# Minibinder design against Sesamum nuclear transport factor 2

Target, nuclear transport factor 2 from Sesamum: MATAFPLPVTAAQVGTYFVGQYYQMLQNQPDFIHQFYSDASTMLRIDGNTRETATAMLQIHQLVMSLNYTGIEIKTAHSLESWNGGVLVMVSGSVHAKDFNGRKKFIETFFLAPQEKGYFVLNDIFHYVDEEQICSIQLPIYLRAISIPSSILRLQSRDKVDSFILILLENIIIFT

Starting binder: SEEEEAEEFLKEKFEESGVDVDFDNLTEESMEEAQQKLMKANYDKPGIFGFFPYFHLYYIRFKQ

Co-folded model of the target and the binder:
């Protein structure tokens, strides 16, 4: 019995549709967000100082209902075909919520796993990002290990630090 | 035909959930309505939204 969908679906088509529906629902109907997931799913949320993990639909629903987002803007969205027909989706944007002033920038990565008829979010990693946080975390560690003189860093901080950061970025996946 | 095969694939899912869809007269509005009905009928079921890219592609390809 041929029950497979006969039209080819690209990773880009799946990812674009998913991003639109997911964030529209997160903002307007968050009570339904758990329907993107399954009981095999894991959501990890990172907020600088804290890590939260939710597994399975009930915990994910409870976590999402606690967010209280009032505004969501998507800046970029990228999709990549992955292992076993899955789709990786990487999103950057910003959110506003009652709990804080202003907007917080985020990067969120989803792995959409295939299921009998469609896809579901198997893994979801969300983290708030700060423009200085990435540089601050890396520079102190590398400065100590490399023994770079302070006078060189201060005199050439724009040029040398930028070059050093580019070398680090080439060896570390950085979401923008 | 590809249209008939795609429609049969989609119809099977809606029938499983007891949602009646008029595939002959599908519009953006009736597609959105069908999606809402499927969401509500399957509130506690996993992965419902993973099906909708296929429904949306069918509409764009054959009905728009």
């Amino acid at each position: 019995m041929a029950t497979a969908f006969p039209l080819p679906v690209t990773a880009a088509q799946v990812g674009t549709y998913f991003v639109g529906q997911y964030y529209q629902m997160l903002q307007n109907q968050p009570d339904f967000i758990h329907q993107f997931y399954s009981d095999a799913s894991t959501m990890l949320r990172i907020d600088g100082n804290t890590r939260e993990t939710a597994t399975a639909m009930l915990q994910i629903h409870q976590l999402v209902m606690s967010l209280n987002y009032t505004g969501i803007e998507i800046k970029t969205a990228h999709s990549l075909e992955s292992w076993n027909g899955g789709v990786l989706v990487m999103v950057s944007g910003s959110v506003h919520a009652k709990d804080f002033n202003g907007r917080k920038k985020f990067i969120e990565t989803f792995f959409l796993a295939p299921q009998e008829k469609g896809y579901f979010v198997l893994n979801d990693i969300f983290h708030y990002v700060d423009e200085e946080q990435i540089c601050s975390i890396q520079l102190p560690i590398y400065l100590r290990a490399i023994s770079i003189p302070s006078s060189i860093l201060r005199l050439q901080s724009r040029d040398k630090v930028d070059s050093f950061i580019l070398i680090l970025l080439e060896n570390i996946i950085i979401f923008t | 035909s590809e249209e008939e095969e795609a429609e049969e694939f989609l119809k099977e899912k809606f029938e499983e959930s007891g949602v009646d869809v008029d595939f002959d007269n599908l519009t953006e509005e009736s597609m959105e309505e069908a999606q809402q009905k499927l969401m509500k009928a399957n509130y506690d079921k996993p992965g419902i939204f993973g099906f909708f890219p296929y429904f949306h592609l069918y509409y764009i390809r054959f009905k728009q």

All structures and binding changes described here were computational predictions, not laboratory measurements.

## 1. H56F

Judged against the starting design, H56F conferred no change in predicted binding. Binder H56, in helix 3, packed against target Y17, and phenylalanine did the same. Either ring apparently served in this setting, and the starting design remained the current lead.

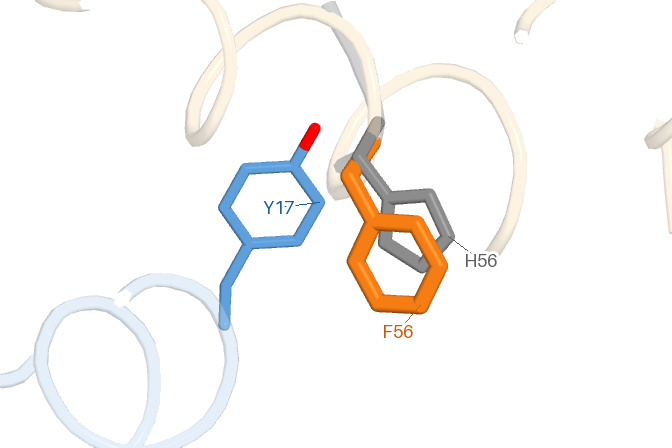
H56F beside target Y17, with the old side chain in gray, the new one in orange and target residues in blue. In every panel, a dashed line is a polar contact in that particular model; some don't hold up in repeat predictions, and the text doesn't count them.

## 2. F9E

The verdict on F9E was unchanged predicted binding. In helix 1, binder F9 lay against target T3, A4, F5 and K117. Glutamate kept the F5 contact and formed a salt bridge with K117, while binder A6 moved from target P6 to L7. The charge pair may have offset the lost packing. The replacement was not kept.

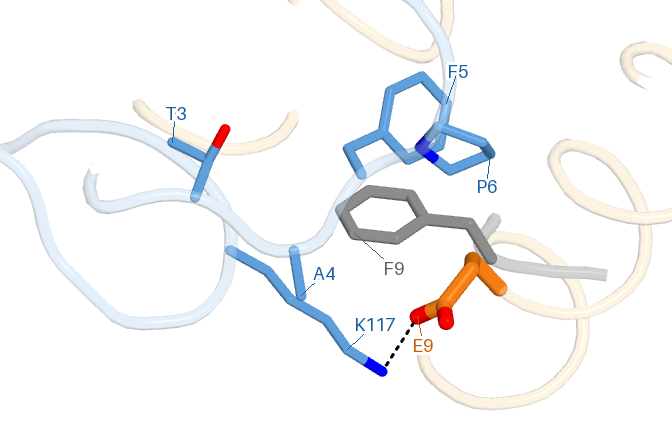
F9E with target T3, A4, F5, P6 and K117.

## 3. E28L and P53L

The binder was altered by E28L and P53L together, and its predicted grip on the target tightened. Position 28, in helix 2, had no consistent target contact with either side chain. In helix 3, P53 had reached only target Y17, whereas leucine also packed against V14 and Y119. Nearby, the backbone of binder F52 gained a hydrogen bond to target Y17, and binder Y54 and L57 picked up target K117 and V9, respectively. Helix 1 lost contacts with target F5, P6 and L7.

Leucine offers more hydrophobic reach than proline and is easier to fit into a helix. That made P53L the likelier cause, although neither replacement was tested alone. This mutant became the current lead.

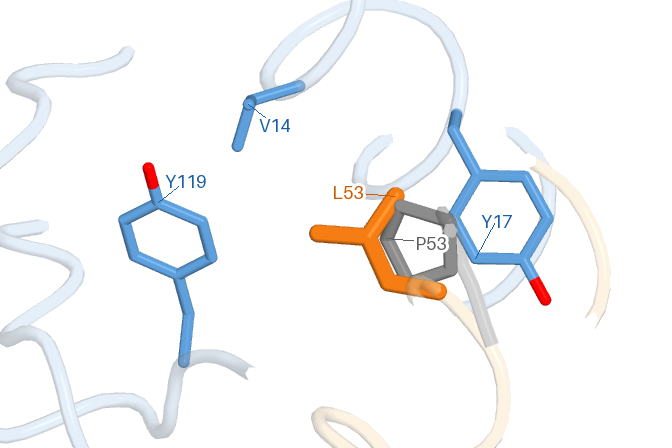
P53L with target V14, Y17 and Y119.

## 4. Y58K

With Y58K, predicted affinity worsened. Binder Y58, in helix 3, only grazed target L7. Lysine made no lasting contact, and the binder shifted on the target. So small a contact hardly explained the loss, but the tyrosine may have supported the binder's own fold. The lead kept Y58.

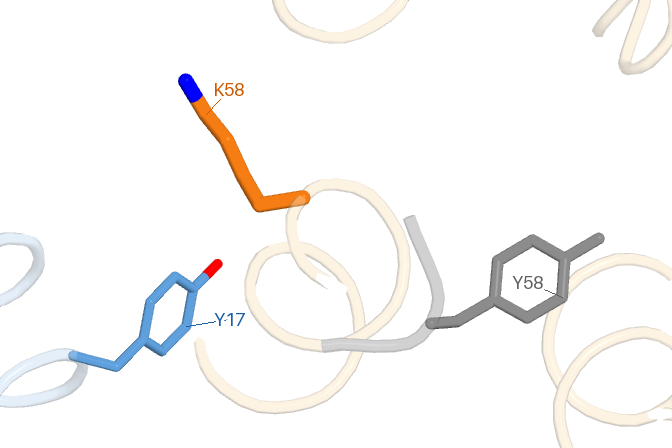
Y58K near target Y17, with the old binder superposed on the new pose.

## 5. M39N

Incorporating M39N sharply reduced predicted affinity. Binder M39, in helix 2, packed against target M25 and F32, and its backbone hydrogen-bonded to target Q35. Asparagine kept the F32 and Q35 contacts but no longer reached M25. Binder Q36 also lost its hydrogen bond to target Q29, and binder Y43 lost packing and a hydrogen bond with target D31.

A short, polar side chain probably covered this hydrophobic patch too poorly to hold its neighbors in place. The mutant was dropped.

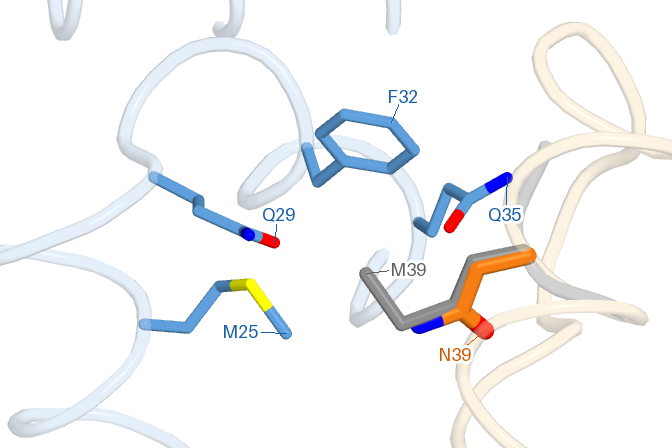
M39N with target M25, Q29, F32 and Q35.

## 6. E2H

Relative to the current lead, E2H conferred no change in modelled binding. Binder E2, at the start of helix 1, had no stable contact with the target, and histidine merely brushed target P6. The position seemed too peripheral to matter, and E2 stayed.

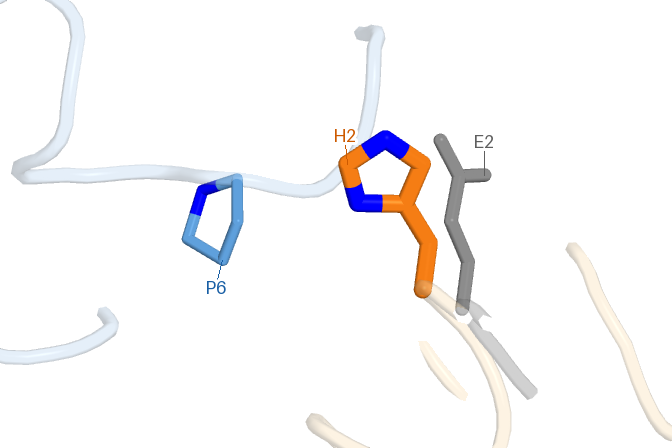
E2H near target P6.

## 7. Y43Q

The verdict on Y43Q was greatly reduced predicted binding. Binder Y43 sat in the loop between helices 2 and 3. It packed against target D31, F32 and H34, hydrogen-bonded to D31 and H61, and made backbone hydrogen bonds with D31, H34 and Q35. Glutamine retained only the F32 packing and the backbone bond with H34.

Tyrosine combines a broad ring with a hydroxyl at its tip, and a flexible amide apparently could not supply the same mix of packing and polar contacts. The lead kept Y43.

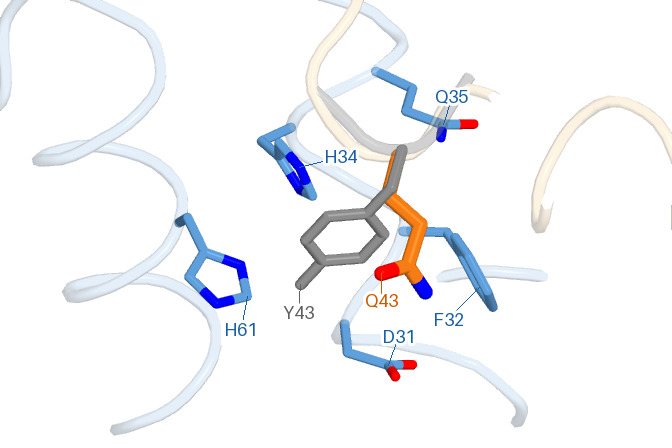
Y43Q with target D31, F32, H34, Q35 and H61.

## 8. E5Q

E5Q altered helix 1 and left the predicted grip as it was. Neither glutamate nor glutamine made a persistent target contact here, so removing the charge presumably had little to act on. The replacement was not carried forward.

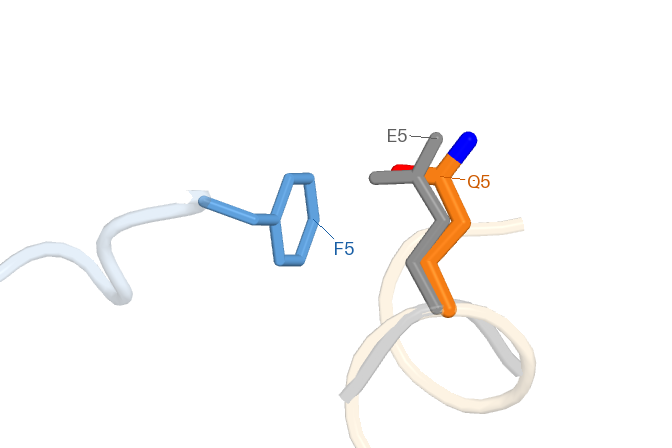
E5Q near target F5, with the old binder superposed on the new pose.

## 9. H56F

H56F was tried again, now alongside L28 and L53, and predicted affinity improved. In the current lead, binder H56 both packed against and hydrogen-bonded to target Y17. Phenylalanine gave up the bond and kept the packing.

The contacts alone did not explain the gain. A more hydrophobic ring may have suited Y17 better once binder L53 lay against the same tyrosine. Since H56F had been neutral in mutant 1, its value appeared to depend on the surrounding sequence. This mutant became the current lead.

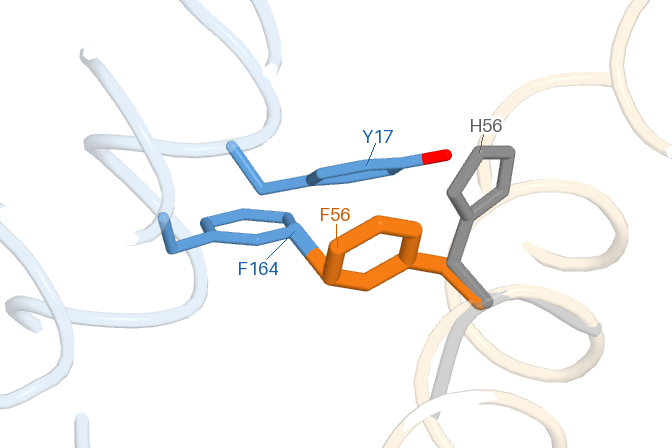
H56F with target Y17 and F164, with the old binder superposed on the new pose.

## 10. F49Q

Incorporating F49Q boosted predicted affinity. Near the start of helix 3, binder F49 had packed among target Y17, F18, F36 and Y119. Glutamine instead lay against target M25, Q35 and F36, and hydrogen-bonded to Q35 both through its side chain and backbone to backbone. Binder G50 lost its backbone bond with target Y119.

Glutamine can pack with its methylene groups while its amide pairs with a polar partner, and the new bonds to Q35 plausibly outweighed the lost aromatic contacts. The mutant became the current lead.

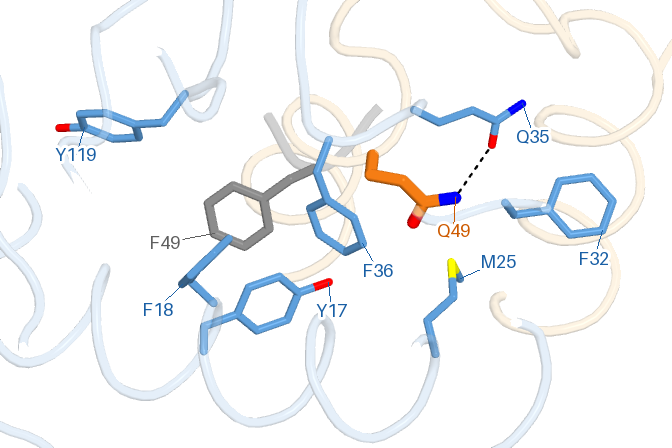
F49Q with target Y17, F18, M25, F32, Q35, F36 and Y119.

## 11. I48A

Judged against the current lead, I48A conferred no change in predicted binding. At the start of helix 3, both side chains packed against target Q35, and the backbone hydrogen bond to it persisted. Elsewhere, binder Q35 gained a hydrogen bond to target Q21, binder Y54 and F62 gained contact with target L7, and binder R61 and F62 left target P6. Position 48 seemed to need little side-chain bulk. The lead kept I48.

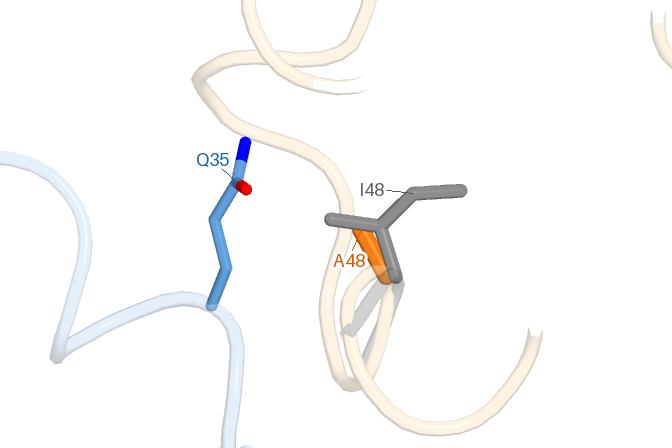
I48A with target Q35.

## 12. K45N and L57F

The verdict on K45N with L57F was unchanged predicted binding. At loop position 45, lysine and asparagine alike only skimmed target Q35 and M57. In helix 3, L57 packed against target F5 and V9, and phenylalanine added Q13 and Y17. Binder Y54 gained target L7, while binder R61 exchanged its contacts with target P6 and L7 for P8.

The larger ring was accommodated, but the wider contact brought no net benefit in this pairing. Neither replacement was kept.

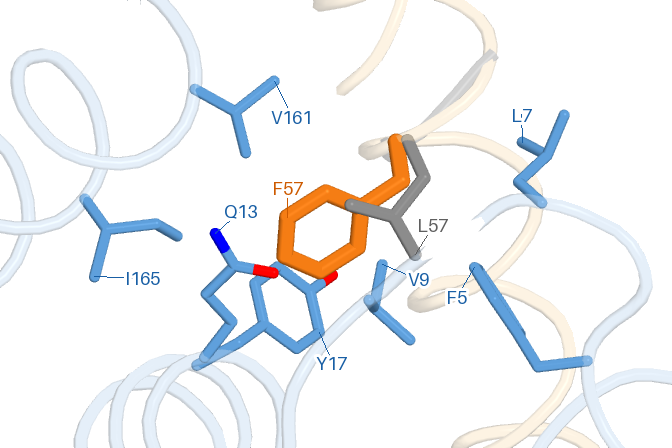
L57F with target F5, L7, V9, Q13, Y17, V161 and I165, with the old binder superposed on the new pose.

## 13. Y58Q

The binder was altered by Y58Q, and its predicted grip loosened greatly. Neither side chain at position 58 held a regular target contact, yet other parts of helix 3 let go. Binder F52 lost its backbone bond to target Y17, binder L53 left target V14, and binder F62 left target P6. Binder Q35 gained a hydrogen bond to target Q21.

Together with Y58K, this suggested that the tyrosine acted indirectly, perhaps by bracing helix 3 within the binder. The mutant was dropped.

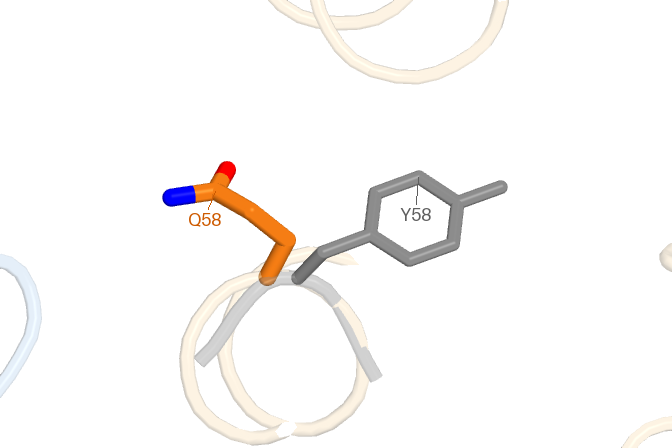
Y58Q, with the old binder superposed on the new pose and no target residue close enough to draw.

## 14. G47R

With G47R, predicted affinity was maintained. The backbone of binder G47, in the loop before helix 3, hydrogen-bonded to target Q35, Y37 and Q115. Arginine preserved those bonds and added packing against target S38, Q115 and F120, while binder R61 lost its packing on target P6. The backbone appeared to do the useful work here, with room to spare for a long side chain. G47 stayed.

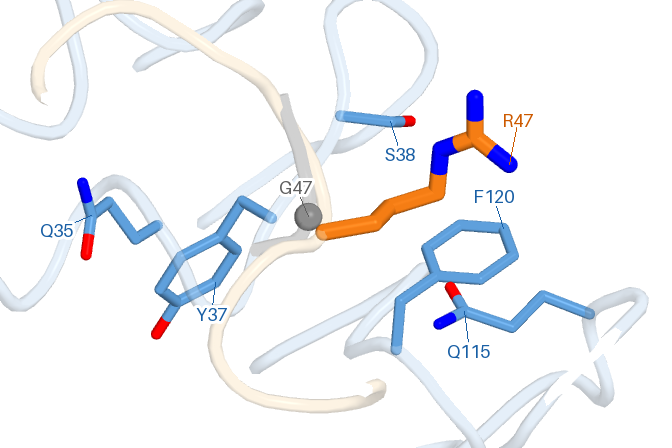
G47R with target Q35, Y37, S38, Q115 and F120, with the old binder superposed on the new pose.

## 15. Q49F and L53P

Incorporating Q49F and L53P, which restored both starting residues, sharply reduced predicted affinity. F49 still packed against target M25, Q35 and F36 but lacked glutamine's hydrogen bonds to Q35. P53 touched target Y17 but not V14 or Y119. Binder F52 lost its backbone bond to target Y17, and binder R61 left target P6. Renewed contacts between helix 1 and target F5, P6 and L7 did not compensate.

The result supported Q49 and L53 as a pair without separating their contributions, and the lead kept both.

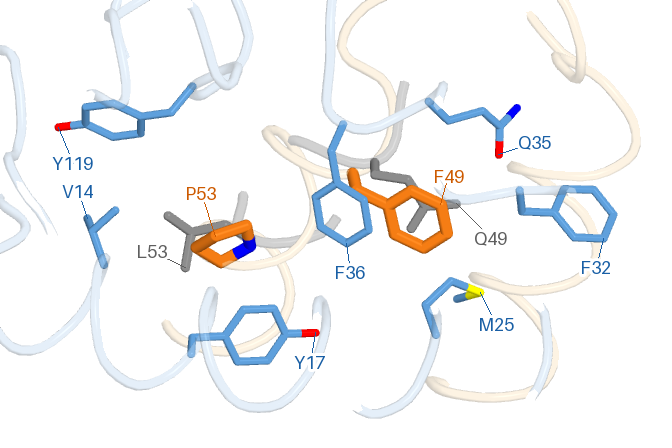
Q49F and L53P with target V14, Y17, M25, F32, Q35, F36 and Y119.

## 16. Y43P and R61I

Against the current lead, Y43P with R61I conferred much weaker predicted binding. Of the loop tyrosine's contacts with target D31, F32, H34, Q35 and H61, proline kept only a backbone bond with H34. Near the end of helix 3, isoleucine retained R61's packing against target L7 but lost both the packing and the hydrogen bond to target P6.

Given the result of Y43Q, losing the tyrosine could have been enough to explain the decline, so the effect of R61I remained unknown. Neither replacement was kept.

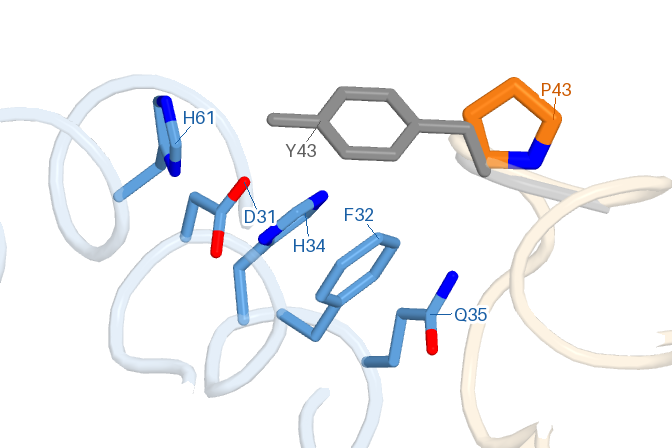
Y43P with target D31, F32, H34, Q35 and H61.

## Final design

The best design was mutant 10, which carried E28L, F49Q, P53L and H56F. Its predicted binding was far better than that of the start, and its interface was modelled with confidence.

Final binder: SEEEEAEEFLKEKFEESGVDVDFDNLTLESMEEAQQKLMKANYDKPGIQGFFLYFFLYYIRFKQ

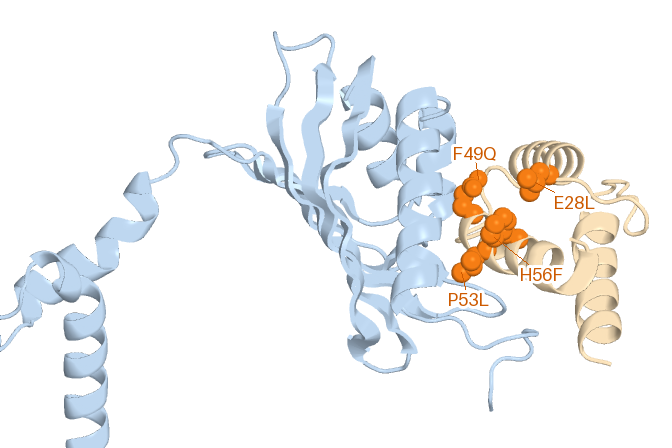
The final complex, with the target in pale blue, the binder in pale orange and side chains that differ from the start as orange spheres.

## What the predictions favored

Around target M25 and D31 to F36, the predictions favored a long hydrophobic side chain at binder position 39, tyrosine at 43 for both packing and hydrogen bonds, and glutamine at 49 to bond with target Q35. Binder positions 47 and 48 appeared to contribute mainly through their backbones and tolerated changes in size.

Around target Y17, they favored hydrophobic side chains on helix 3: leucine at 53, reaching target V14 and Y119, and phenylalanine at 56, which helped only in the background containing L28 and L53. Binder Y54 and L57 extended this surface to target F5 and V9.

The changes to avoid were a short polar residue at binder position 39, loss of Y43, a joint return to F49 and P53, and lysine or glutamine in place of Y58, even though that tyrosine scarcely met the target. The replacements tried in helix 1, and extra bulk at 47 or 57, brought no predicted gain.